A lysine on an exposed strand sits in the middle of this binding site, offering a positive charge, a long hydrocarbon stem and a backbone open to hydrogen bonds. It belongs to our target, a PepSY domain-containing protein from the Rhizobium/Agrobacterium group. Every structure and effect here comes from a predictive model, and no binding has been measured.

The target sequence: MVRPQVLDGVKSGRYRSLREVLANVNMPEGSRLIDVDLRHMTGGDFYLLTIKDVSGRFRTLKVDARTGKPP

The starting binder, an antibody Fv: VH: EVQLVESGGGLVQPGGSLRLSCAASGFTFSSYAMTWVRQAPGKGLEWVSYINYGSSKIYYADSVKGRFTISRDNSKNTLYLQMNSLRAEDTAVYYCARLTKSYYGEAIDVWGQGTLVTVSS VL: DIQMTQSPSSLSASVGDRVTITCQASQDIFGMLNWYQQKPGKAPKLLIYDTDTLHTGVPSRFSGSGSGTDFTFTISSLQPEDIATYYCQQDLNFRITFGQGTKVEIK

The predicted pose of the binder on its target:
Amino acid sequence: MVRPQVLDGVKSGRYRSLREVLANVNMPEGSRLIDVDLRHMTGGDFYLLTIKDVSGRFRTLKVDARTGKPP
Amino acid sequence: EVQLVESGGGLVQPGGSLRLSCAASGFTFSSYAMTWVRQAPGKGLEWVSYINYGSSKIYYADSVKGRFTISRDNSKNTLYLQMNSLRAEDTAVYYCARLTKSYYGEAIDVWGQGTLVTVSS
Amino acid sequence: DIQMTQSPSSLSASVGDRVTITCQASQDIFGMLNWYQQKPGKAPKLLIYDTDTLHTGVPSRFSGSGSGTDFTFTISSLQPEDIATYYCQQDLNFRITFGQGTKVEIK
């Protein structure tokens, strides 16, 4: 599920698309994207991506929303 | 081998200035964010400052903001901390430290040996 | 800033004992929690990052777990060389913070 502020930011070109981000992140094989949140933090705007790995463990990735790269 | 070596510590009076240097070797310094962490005698670790690889992101702990300036020279593989208006509470061992870069966060994977700064009358 | 509260401040245990240290964040840190070991007179070194991932070369007797605000560091069988102070640290944002440390001694 993609929140409206993410959609607006991607549509305006302020943020990299989630498709672009996921292509670069190299999620562990068999992992599923569970949630995407946008956080305004010290140092910029970040996607927090919640993934569920094959063992059922949740992990969170932090991605610079403007560049699509690690912080 | 990956190394960080701090220098420039010493005894200084309150209100004085000191410049710390950290020489990096064994890795591509210009690819890594760096940080300073200090430890007062008998106390825990306290983050001081952060600088990214290109010096476009710089942050300070509130306790040092306005008095300390972090910088780096990627051509010399050196990290710096300019410390002005020193106070007794700045007395500590100062560690130069390298941050990992990943989507999972920025852990500190390499630490220098530390350099002692003593601020005393 | 995100406050990190570590417990206990110190402990004494026998060789072979299971040792557990806890760390609580003042807000959700999404598993962005690291553990460091500092032996007397030495610089800290990284043991565990991202809650439960062992850093290269770290013995398997060390482990981490937790989520949200509550995290645990465990030494499954305490060895003499594990005498040290252990710190948790969050890296959710660039204003990183450390727990106050836990001093581990052999009794």

Numbering runs sequentially along each chain, not by an antibody scheme. Our lysine is target K62. The binder's loops gather around its strand, R59 to D64, and the target loop at T42 and G43. Each mutant is compared with the working design, the best one so far.

## Light-chain R95K

Does it matter which positive residue sits here in CDR-L3? R95K is predicted to be harmless, but no help. Arginine rests against target T42, while lysine only grazes it, so a close fit here seems to count for little. We keep arginine.

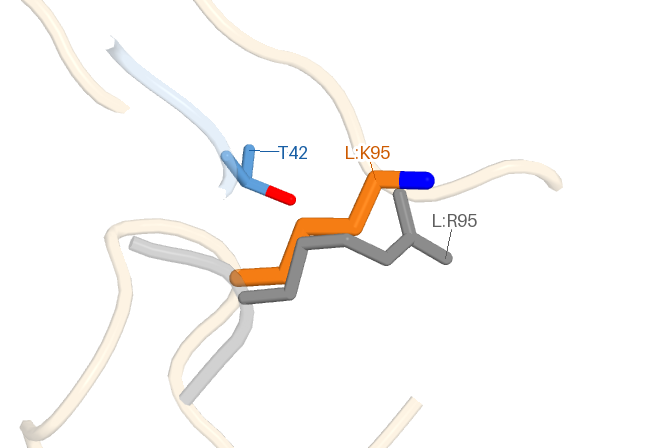
Light-chain R95K beside target T42, with the old side chain gray, the new one orange and the target blue. Each close-up shows one of several predicted models, with close polar atoms joined by dashes; the text counts only contacts that most of the models share.

## Light-chain D52Q

What happens if CDR-L2 gives up a negative charge? D52Q scores level with the working design. Aspartate forms salt bridges with target R57 and R59, whereas glutamine simply lies against R57. Surface salt bridges compete with water, which may be why these are dispensable. Aspartate stays.

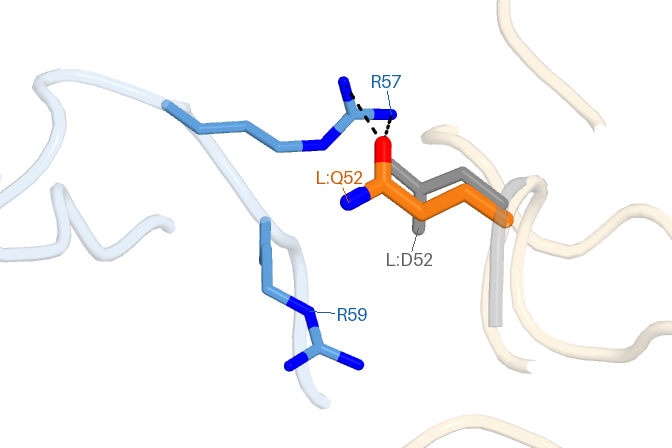
Light-chain D52Q with target R57 and R59.

## Light-chain F94G

Suppose a whole ring goes from CDR-L3: what would you expect? The predicted effect of F94G is neutral. Phenylalanine touches target T42, G43, F46 and P71, and glycine makes no lasting contact. The contacts alone do not explain why this costs so little. The edit is not kept.

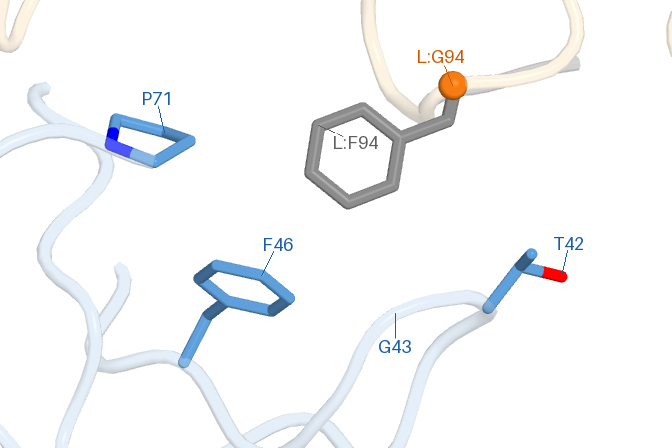
Light-chain F94G with target T42, G43, F46 and P71.

## Heavy-chain Y103D

How does a small acid fare in place of this CDR-H3 tyrosine? Y103D is predicted to bind far worse. Tyrosine nestles among target V25, L61, V63, K69 and P70, hydrogen-bonds to the backbone of G68, and pairs its own backbone with that of K62. With aspartate, the model cannot place the binder reliably. A charge is probably costly in such a greasy patch, and tyrosine stays.

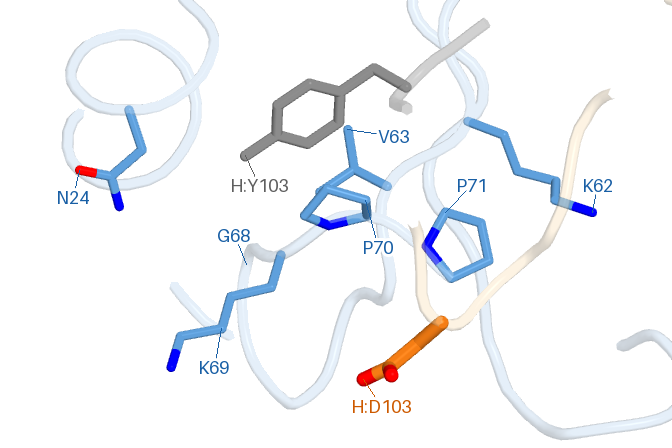
Heavy-chain Y103D laid onto the working design's pose, near target N24, K62, V63 and G68 to P71.

## Light-chain L92M

And if a branched side chain in CDR-L3 becomes a flexible one? L92M leaves predicted binding about the same. Leucine leans on target M41 and methionine on L48, and both hydrogen-bond through their backbone to K62. One nonpolar contact apparently substitutes for another. We stay with leucine.

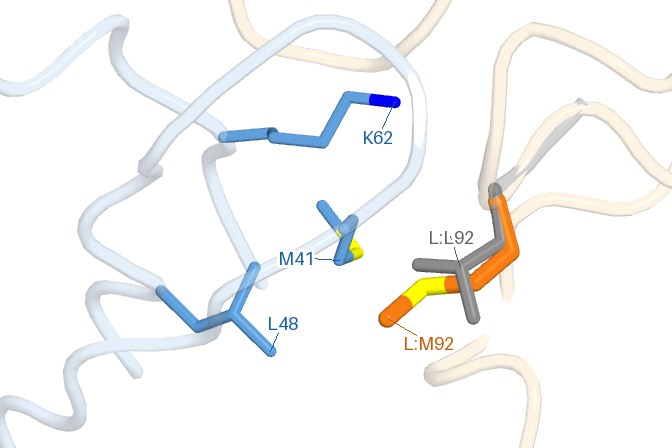
Light-chain L92M with target M41, L48 and K62.

## Light-chain F94L

What does leucine do in place of the CDR-L3 phenylalanine? F94L is predicted to be helpful, and joins the working design. Leucine keeps target T42 and G43 but gives up F46 and P71. Meanwhile, heavy-chain K57 settles against target G43, and light-chain N93 gains a hydrogen bond to T42. Since glycine brings no gain, perhaps a medium side chain supports this target loop while leaving its neighbours room to adjust.

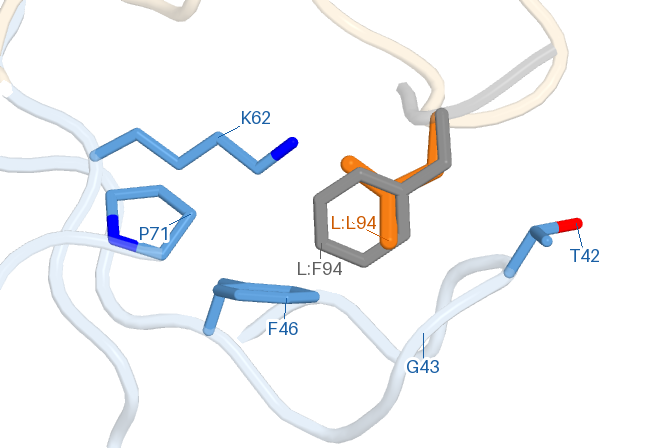
Light-chain F94L with target T42, G43, F46, K62 and P71.

## Light-chain F30L

What about the same swap in CDR-L1? F30L scores below the working design. The ring spans target R39, L48 and T60, but leucine reaches only T60. Light-chain D91 gains a backbone hydrogen bond to target K62, and light-chain N93 loses its bond to T42. This flat stretch of strands seems to suit a broad ring, so phenylalanine remains.

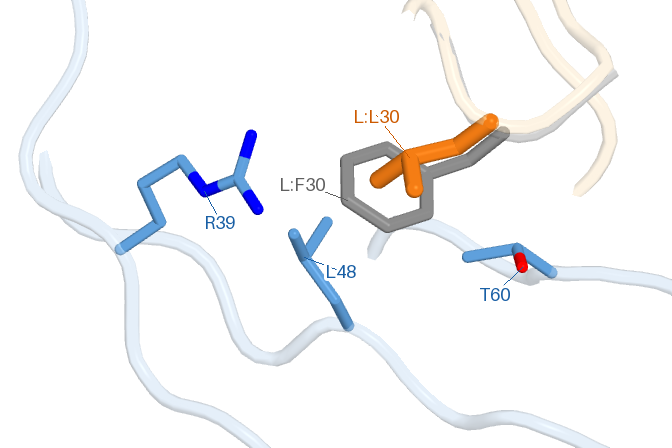
Light-chain F30L with target R39, L48 and T60.

## Heavy-chain Y104G

What follows when this CDR-H3 tyrosine becomes glycine? By the model, Y104G is less likely to bind. In the working design the ring lies against target R59 and L61, whereas glycine only brushes T60 and L61. The light-chain D91 bond appears again, but lost packing or a floppier loop probably outweighs it. We keep tyrosine.

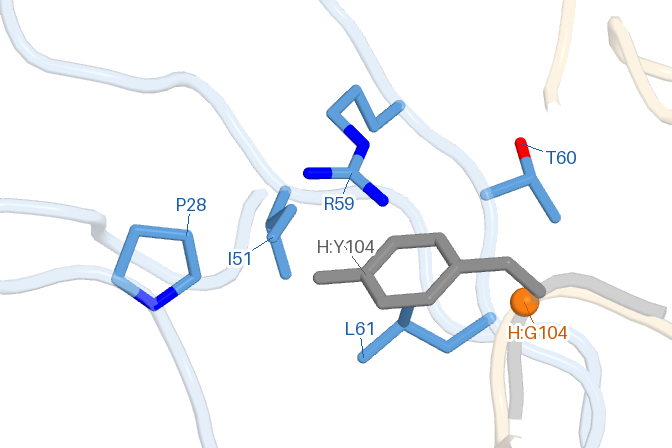
Heavy-chain Y104G with target P28, I51, R59, T60 and L61.

## Light-chain F30I

How does isoleucine compare with the CDR-L1 phenylalanine? The predicted effect of F30I is negative. Isoleucine holds target L48 and T60 but misses R39. Target K62 gains a salt bridge from heavy-chain E106 and the light-chain D91 bond, while light-chain N93 and L94 let go of target T42. Both aliphatic replacements miss R39, suggesting that the ring's reach matters. The ring stays.

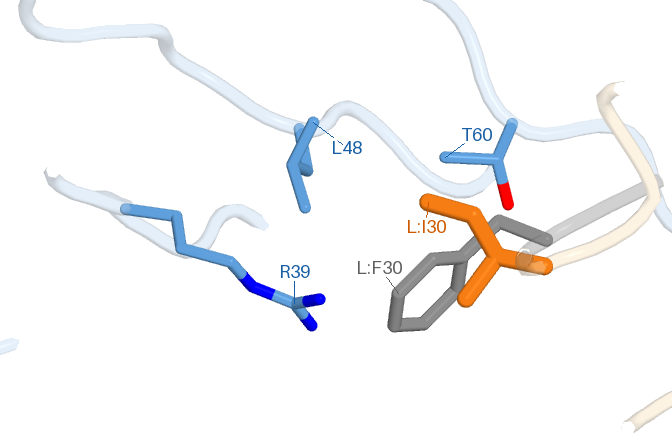
Light-chain F30I with target R39, L48 and T60.

## Heavy-chain E106K

What if a charge in CDR-H3 is reversed? E106K is predicted to be harmful. Both side chains touch target P71, and lysine even adds a hydrogen bond to its backbone, though the light-chain N93 bond goes. These contacts give no clear explanation, but repulsion from nearby target K62 is plausible. Glutamate is retained.

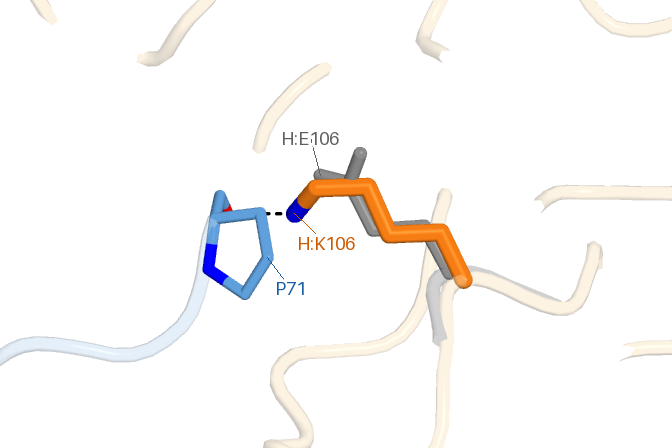
Heavy-chain E106K with target P71.

## Heavy-chain Y103V

Where does a small nonpolar residue stand against this CDR-H3 tyrosine? Y103V is predicted to bind worse. Valine retains target V25, L61, V63 and P70 and the backbone pairing with K62, but loses K69 and the hydrogen bond to G68. The light chain again trades the N93 bond for the D91 bond. Greasiness seems to do only part of tyrosine's job, and the edit is dropped.

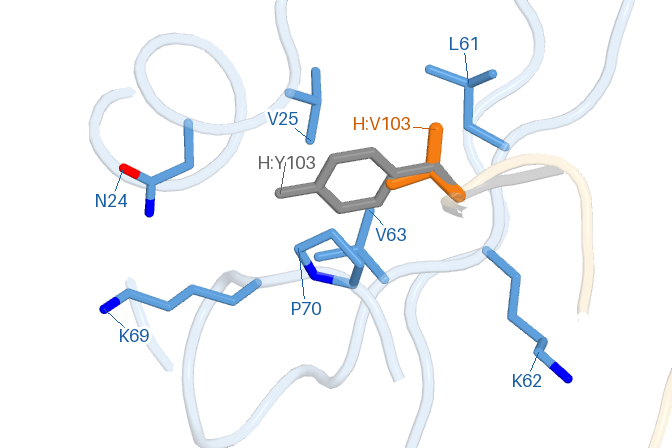
Heavy-chain Y103V with target N24, V25, L61 to V63, K69 and P70.

## Heavy-chain K57T

Now to CDR-H2: what does threonine do in place of lysine? K57T scores below the working design. Lysine forms a salt bridge with target D64, rests on G43 and hydrogen-bonds to that glycine's backbone. Threonine holds on to nothing, presumably for lack of length and charge, and the same light-chain bonds are traded. Lysine stays.

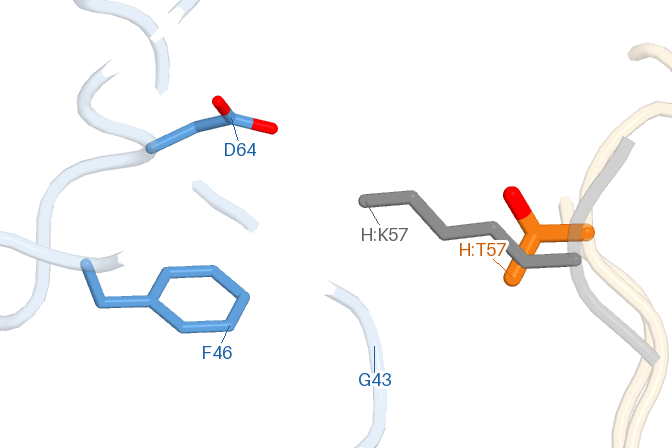
Heavy-chain K57T with target G43, F46 and D64.

## Heavy-chain Y103E

What would you predict for glutamate, one carbon longer than aspartate, at this CDR-H3 position? Y103E is far less likely to bind than the working design, by the model. Where tyrosine fills the patch around target V25, L61 and V63, this mutant yields no dependable arrangement. Both acids fare worse than valine, which points to charge as a problem beyond the missing ring. We keep tyrosine.

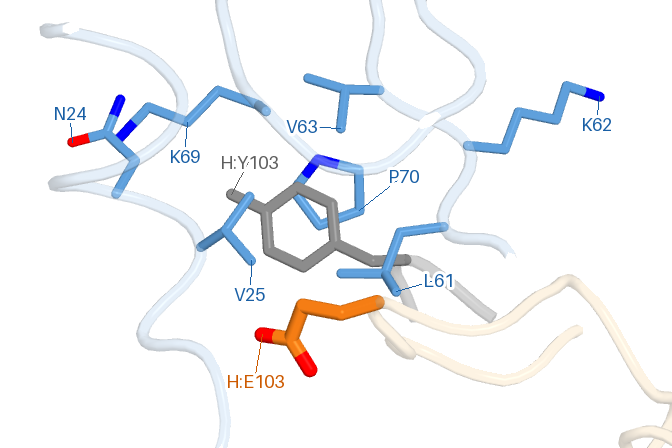
Heavy-chain Y103E laid onto the working design's pose, near target N24, V25, L61 to V63, K69 and P70.

## Light-chain T53L

What comes of turning a CDR-L2 threonine into leucine? T53L is predicted to bind better, and is carried forward. Threonine hardly reaches target R59, while leucine lies against it, plausibly along the arginine's hydrocarbon stem. Light-chain D50 adds a backbone hydrogen bond to R59, and heavy-chain Y103 now meets target N24. The light-chain N93 bond disappears here too, so its loss alone is unlikely to explain the earlier setbacks.

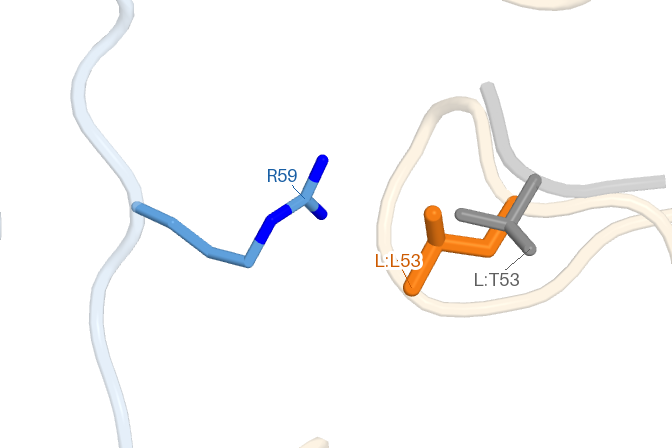
Light-chain T53L with target R59.

## Light-chain M32F

How does a ring fare in place of the CDR-L1 methionine? The predicted effect of M32F is positive, and we keep it. Methionine touches target T60 and K62, and phenylalanine adds L61, probably covering the strand more fully. The light-chain D91 bond also forms, but it appears in several poorer mutants and cannot readily take the credit.

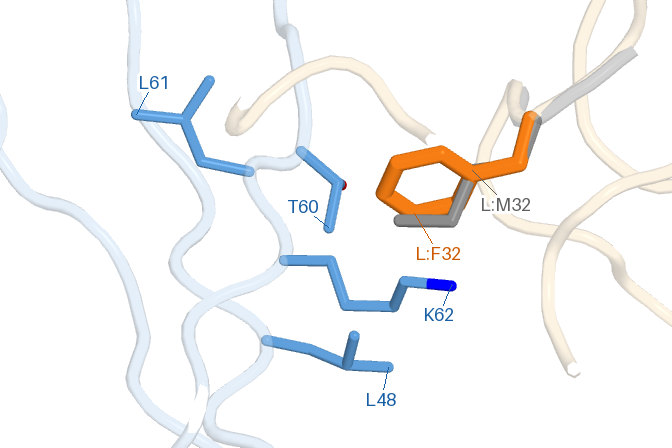
Light-chain M32F with target L48, T60, L61 and K62.

## What the predictions favor

The best design overall carries light-chain M32F, T53L and F94L, and is predicted to bind far better than the start, with a confidently modelled interface.

Its sequence: VH: EVQLVESGGGLVQPGGSLRLSCAASGFTFSSYAMTWVRQAPGKGLEWVSYINYGSSKIYYADSVKGRFTISRDNSKNTLYLQMNSLRAEDTAVYYCARLTKSYYGEAIDVWGQGTLVTVSS VL: DIQMTQSPSSLSASVGDRVTITCQASQDIFGFLNWYQQKPGKAPKLLIYDTDLLHTGVPSRFSGSGSGTDFTFTISSLQPEDIATYYCQQDLNLRITFGQGTKVEIK

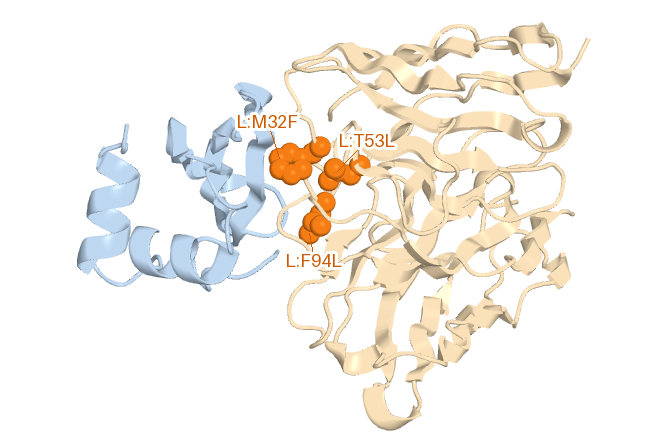
The whole final complex, with the target pale blue, the binder pale orange and the side chains changed from the start as orange spheres.

So what does this target want? Above all, the predictions favor tyrosine at heavy-chain 103, filling the nonpolar patch at target V25, L61, V63 and P70 while bonding to the backbones of K62 and G68. They also favor rings over the target's strands: tyrosine at heavy-chain 104 and phenylalanine at light-chain 30 and 32. Leucine suits light-chain 53, against target R59, and light-chain 94, against target T42 and G43.

Charge appears to matter selectively. The model prefers lysine at heavy-chain 57, facing target D64, and glutamate at heavy-chain 106, which forms a salt bridge with target K62 in the final design. Light-chain 52, 92 and 95 each tolerate the one alternative tried.

For predicted binding, avoid trimming the rings at light-chain 30 and heavy-chain 103 and 104, or removing those two matched charges. Most of all, avoid an acid at heavy-chain 103.